Student: The target is a GNAT family acetyltransferase from Gammaproteobacteria.

Target sequence: MLIRTGSWSDLEPYCRTVRLSVFVEEQGIPQQLELDKQDNHFLHVVIFNGDNTPIATARLADNGQFGRMAVLKSYRTQGLGNQLLKQITKQARLQGLQQLTCHAQQSAVGFYKKNGFHITGKPFQEARFTHIKMLKSLT

Starting minibinder: NPAYPGGYGAVSISGENMSPEEFERALLEWFRELVRKYPEAESRRRVEKFARSQGFSDEDLQEMLRRLDEVRRQ

Predicted structure:
């Protein structure tokens, strides 16, 4: 498997393929909400299989917030979520970031806890979503 | 496995990445597209799928469906 990092202009078609499959088709998130027009401001990570097909992706902001973590359904159970976090952590350290943060729904909290994240602050709701902010120190 | 990030929204679609006003506009745009493309039953099924995947309460889902119906009547 090959891992690439880069800008939106470098990786857009690969990121879009994975995110549309997972968030829009599988989860039913409206495309207008999934594509928030902020991707140009993020560092992107894509994992490819042996056939150069994109199968997993994530994005990292300059402030250490990351998200849009997705793995194609048929490739789940192979540790690709952990590999995405490892690469995100590497890139955050290269940028000198002191922490990683994300907004997790309850079902993902266990995954992030196993990867060294902890819950920070109280759950809160904006626009009718319940969010759990999680943080991992990089120092 | 729902513990892996590929199956669950690390997608933030409120607060941190989108103001409530931006979310409201995007939601209404989506409802207009659903009404234009699909009959009532399919439009409602797609809204229900979104709401379940994102953990909306039953009350929030019913309000979204009411608003979808309002868009259809326009």
């Amino acid at each position: 498997m090959l891992i690439r990092t880069g800008s939106w202009s470098d990786l857009e078609p690969y990121c879009r393929t994975v995110r549309l499959s997972v968030f829009v088709e599988e989860q039913g998130i409206p495309q207008q909400l999934e594509l928030d027009k902020q991707d140009n401001h993020f560092l992107h990570v894509v994992i490819f299989n042996g056939d150069n097909t994109p199968i997993a992706t994530a994005r990292l902001a300059d402030n250490g917030q990351f998200g849009r973590m997705a793995v194609l359904k048929s490739y789940r159970t192979q540790g690709l979520g952990n590999q995405l976090l490892k690469q995100i952590t590497k890139q955050a350290r290269l940028q000198g970031l002191q922490q990683l943060t994300c907004h997790a729904q309850q079902s993902a909290v266990g995954f992030y806890k196993k990867n060294g994240f902890h819950i920070t602050g109280k759950p809160f709701q904006e626009a009718r979503f319940t969010h759990i902010k999680m943080l991992k120190s990089l120092t | 496995n729902p513990a892996y990030p590929g199956g669950y929204g690390a997608v933030s679609i409120s607060g941190e990445n989108m103001s409530p006003e931006e979310f409201e506009r995007a939601l209404l745009e989506w409802f207009r597209e659903l009404v234009r493309k699909y009959p009532e039953a399919e439009s409602r099924r797609r809204v229900e799928k979104f709401a379940r995947s994102q953990g909306f309460s039953d009350e929030d889902l019913q309000e979204m469906l009411r608003r979808l119906d309002e868009v259809r009547r326009q």

The structures and binding outcomes here are computational estimates, and none has been measured. In the first round, what does the binder edit D60Y do?

Tutor: It ranks about level with the start, which remains the running best. In the binder's third helix, aspartate and tyrosine both rest against target R128, so the ring finds no new partner. Elsewhere, hydrogen bonds to target R76 and H103 and a contact with target I29 disappear.

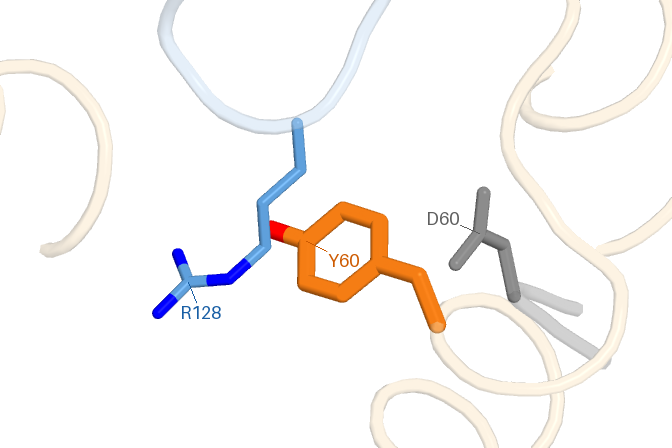
D60Y beside target R128, with the old side chain gray, the new one orange and target residues blue. In every panel, a dashed line is a polar contact in that particular model; the description keeps to bonds found in a majority of the models.

Student: What about G7L with E16G?

Tutor: The pair underperforms in silico and is dropped. In the binder's opening loop, G7's backbone hydrogen-bonds to target Q27, and E16 lies against target H103. The variant cannot be placed reliably, so its contacts are unknown. Leucine may crowd the loop, or glycine may loosen it, but the effects cannot be separated.

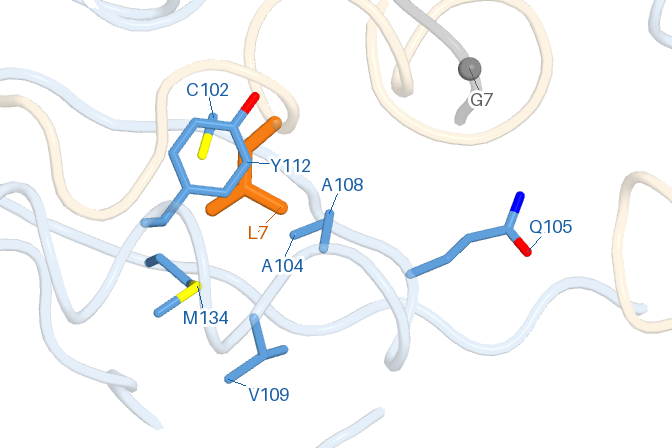
G7L overlaid on the earlier pose, near target C102, A104, Q105 and Y112.

Student: How do I13Y and F56Y fare together?

Tutor: The ranking hardly moves, so neither is kept. Both are loop positions. Y13 retains isoleucine's contact with target F129, trades target L33 for I29, and hydrogen-bonds through its backbone to target R68. Y56 meets target R128 and F129 as phenylalanine does. Losses elsewhere, including hydrogen bonds to target R76 and H103, may offset any gain.

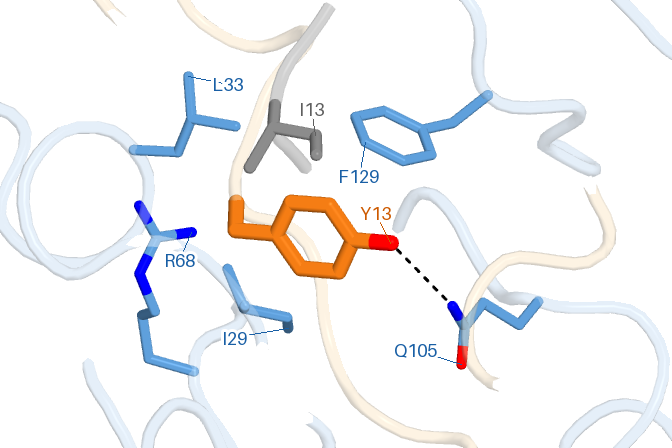
I13Y with target I29, L33, R68 and F129.

Student: And S53L, in the second helix?

Tutor: It is predicted to weaken binding, and the start stays. Serine sits against target Q27 and hydrogen-bonds to its backbone. Leucine is bulkier and has no hydroxyl, which plausibly suits this polar spot poorly, though there is no dependable pose to confirm that.

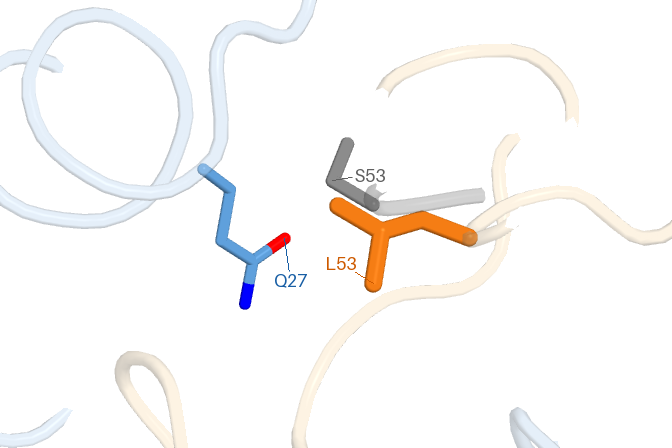
S53L beside target Q27.

Student: What happens with S14P, in the opening loop?

Tutor: It ranks higher and becomes the running best. Serine only grazes target E126, F129 and H131, whereas proline settles against target I29, L33 and F129. Its nonpolar ring probably suits that hydrophobic patch and may stiffen the loop. The pose also shifts: binder I13 gains target H131, for example, while binder S12 loses its hydrogen bond to target H103, so the benefit may not be purely local.

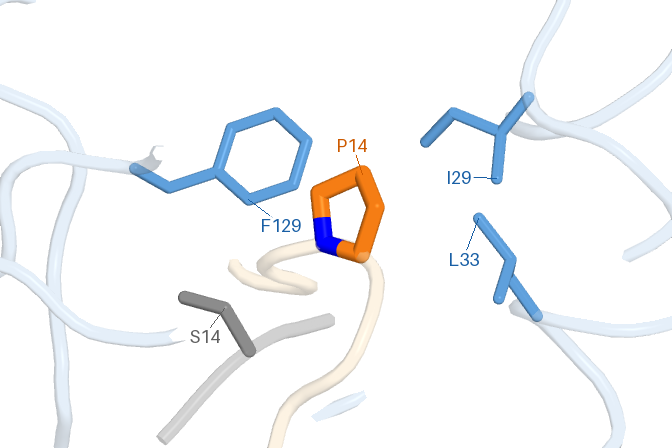
S14P with target I29, L33 and F129, the old binder overlaid on the new pose.

Student: What do V11N and G55E do on top of that?

Tutor: Together they are predicted to stabilize the complex, and both carry forward. Binder V11 pairs backbone to backbone with target M69, and N11 also hydrogen-bonds to that backbone. In the loop after the second helix, G55 has no lasting partner, but E55 lies against target Q105 and hydrogen-bonds to the target's Q106 and S107 backbones and S107 side chain. A carboxylate suits exposed amide groups at a helix's start, which could explain the gain, although neither edit is tested alone.

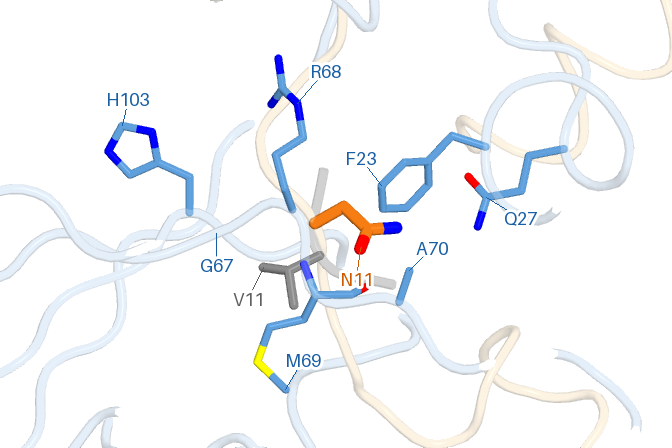
V11N with target G67, R68, M69 and H103.

Student: How about Y8F with F50L?

Tutor: They roughly tie with the running best and are left out. In the opening loop, Y8 touches target A70 and V71, while F8 reaches target M69, V71, G81 and F111. In the second helix, L50 keeps target G28, I29 and P30 but loses F129. Binder N11 also loses its bond to target M69, so gains and losses may cancel.

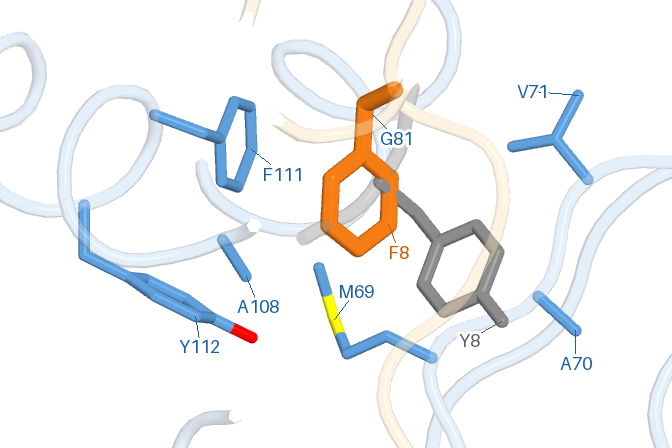
Y8F among target M69, A70, V71, G81 and F111.

Student: What does K49G do?

Tutor: It ranks far lower, so lysine stays. From the second helix, K49 hydrogen-bonds to the backbone of target E25 and lies along target E26 and G28. Glycine merely brushes target Q27. Losing a long, positive side chain beside acidic residues is a likely cause, and glycine may also loosen the helix.

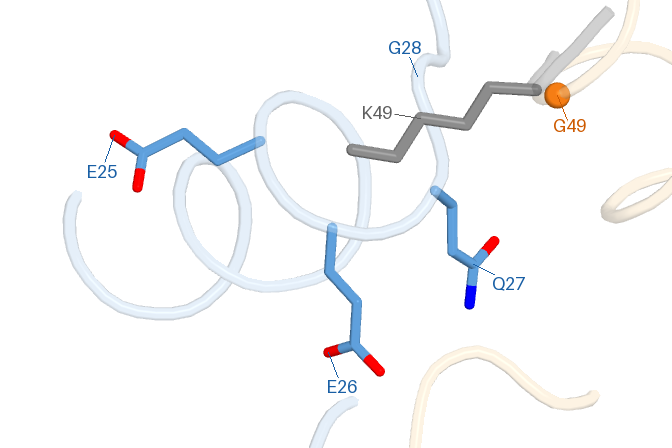
K49G beside target E25, E26, Q27 and G28.

Student: And I13Q with E63P?

Tutor: This variant is far inferior by the score and is discarded. Binder I13 nestles against target H103 and H131, while E63, in the third helix, only skims target R128. No trustworthy pose emerges after the edits. Glutamine may sacrifice hydrophobic packing and proline may disrupt the helix; either or both could be responsible.

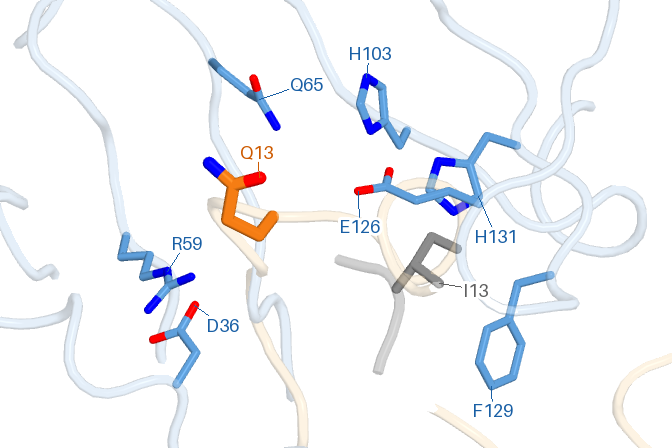
I13Q overlaid on the earlier pose, near target H103, F129 and H131.

Student: What comes of P5H?

Tutor: Predicted binding is essentially unchanged, and proline stays. In the running best, this loop residue has no consistent partner, and histidine only grazes target S107, apparently too little to matter.

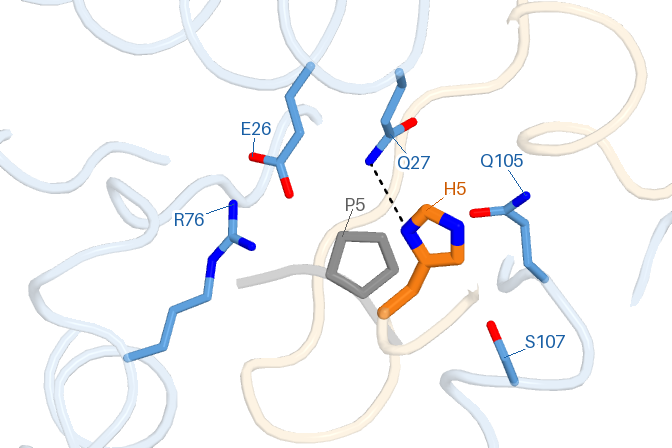
P5H with target Q27, R76, Q105 and S107.

Student: And its neighbour, Y4F?

Tutor: It ranks about the same and is not adopted. Tyrosine brushes target F111 and phenylalanine brushes target R76, suggesting that the hydroxyl contributes little here.

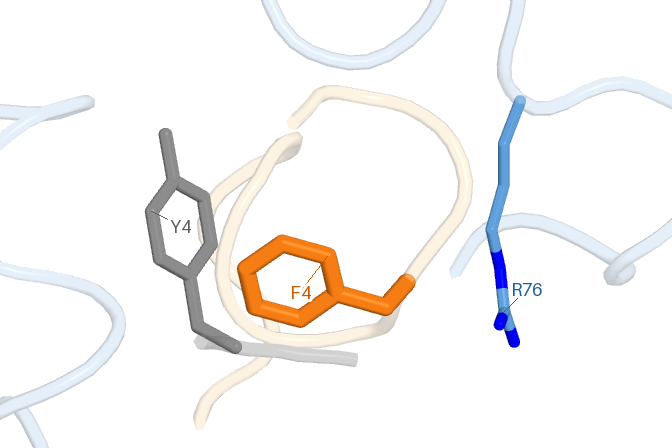
Y4F near target R76, the old binder overlaid on the new pose.

Student: What about G6M, in the same loop?

Tutor: It is neutral in silico, so the running best stands. Glycine has a faint contact with target V71, and methionine finds no stable partner. A salt bridge appears between binder E16 and target R59 without lifting the rank.

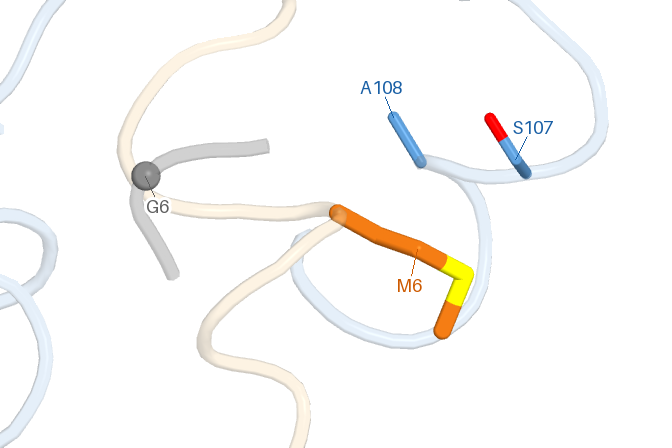
G6M with target S107 and A108, the old binder overlaid on the new pose.

Student: How does the round with F23Y and E63D go?

Tutor: The pair outperforms the running best in silico, and both edits are kept. In the first helix, Y23 meets target L33, A127 and F129 just as phenylalanine does. In the third, D63 turns a glancing contact with target R128 into a salt bridge. That charge pairing is a plausible reason, but no variant separates it from the added hydroxyl.

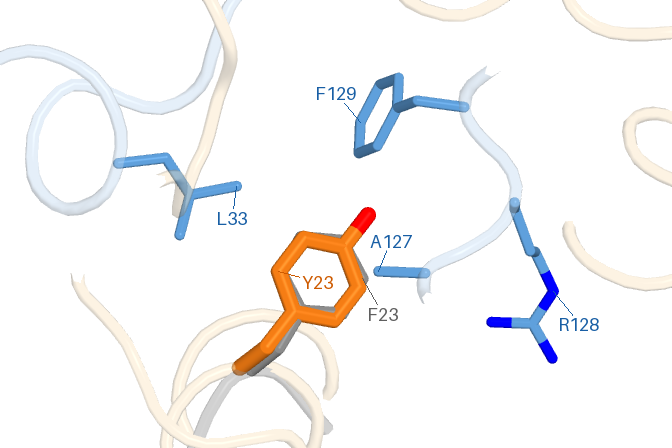
F23Y with target L33, A127, R128 and F129.

Student: What does D60Y do in this background?

Tutor: It is superior by the score and joins the running best. Here D60 scarcely reaches target R128, while tyrosine lies against both target A127 and R128. Binder A10 and N11 also gain backbone hydrogen bonds with target Q105 and H103 respectively, though binder E16 loses a salt bridge to target R68. Since the same edit is neutral in the first round, its value seems to depend on the intervening edits, perhaps through how they position the ring.

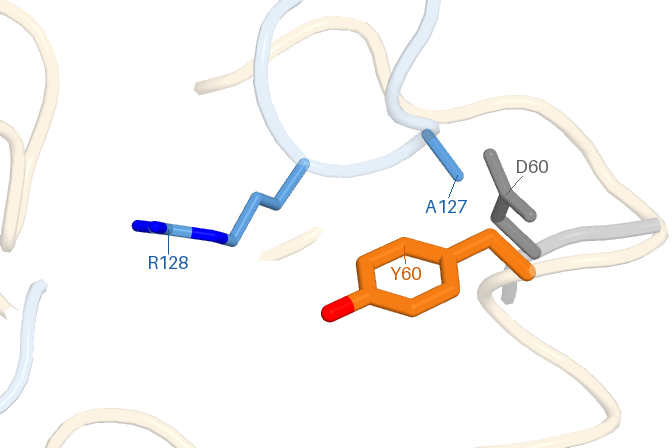
D60Y beside target A127 and R128.

Student: What about S53T?

Tutor: It makes no appreciable difference to the ranking, and serine remains. Threonine preserves the packing on target Q27, the hydrogen bond to its backbone, and the bond from the binder's backbone to target Q105. Given leucine's earlier result, this position seems to prefer a small side chain with a hydroxyl.

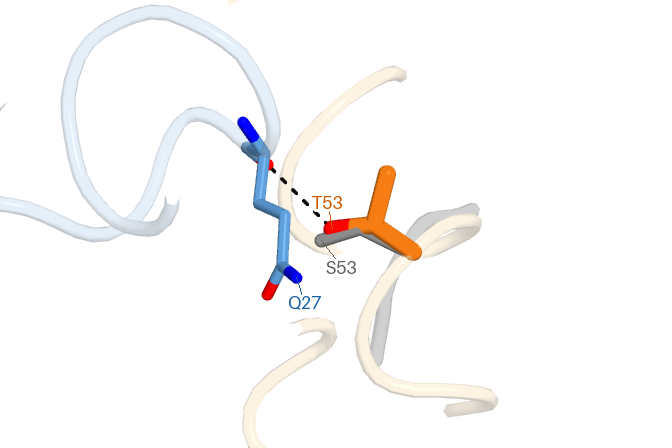
S53T beside target Q27.

Student: And A3V?

Tutor: It comes out about even and is not retained. Near the tip of the binder's opening loop, alanine makes no persistent contact and valine only skims target T77, so the extra bulk probably buries little surface.

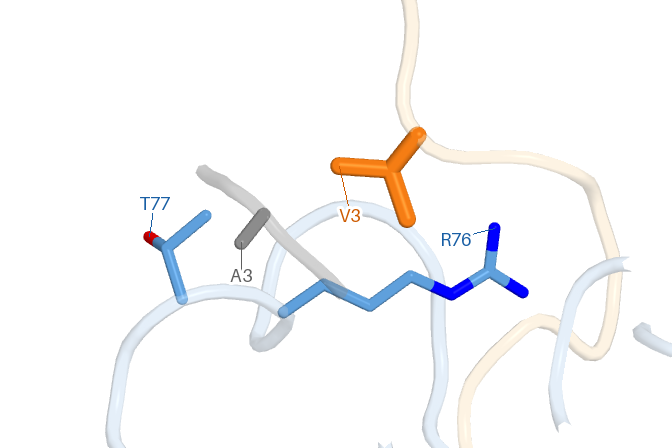
A3V near target R76 and T77, the old binder overlaid on the new pose.

Student: Which design ranks best overall?

Tutor: The one carrying V11N, S14P, F23Y, G55E, D60Y and E63D. It ranks far higher than the start, and its interface is predicted with confidence.

Its sequence is: NPAYPGGYGANSIPGENMSPEEYERALLEWFRELVRKYPEAESRRRVEKFARSQEFSDEYLQDMLRRLDEVRRQ

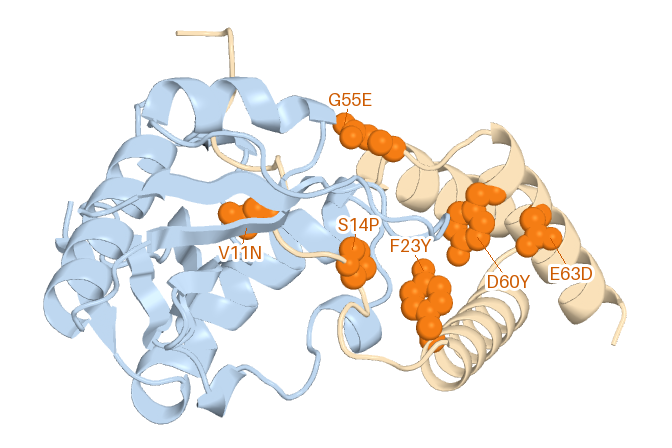
The final complex, with the target pale blue, the binder pale orange and side chains that differ from the start as orange spheres.

Student: So what does this target want from a binder?

Tutor: The predictions favor nonpolar cover over target I29, P30 and L33, supplied by binder P14, M18, Y23, W30 and F50. Proline at 14 has the support of a single edit. Beside it, hydrophobic I13 lies among the rings of target H103, F124, F129 and H131. An aromatic ring at binder position 60 is favored against target A127 and R128, though only in the later background.

They also favor polar side chains that reach the target's backbone: a long lysine at binder 49 for target E25, serine or threonine at 53 for target Q27, asparagine at 11 for target R68 and M69, and glutamate at 55 for target Q106 and S107. Binder N11 and E55 are supported only as a pair, as are Y23 and D63, and D63's salt bridge is not among the final model's contacts.

The predictions argue against glycine at binder 49, leucine at 53, and the combinations G7L with E16G and I13Q with E63P. The edits at binder positions 3 to 6 change little, suggesting that a side chain needs more than a glancing contact to improve predicted binding.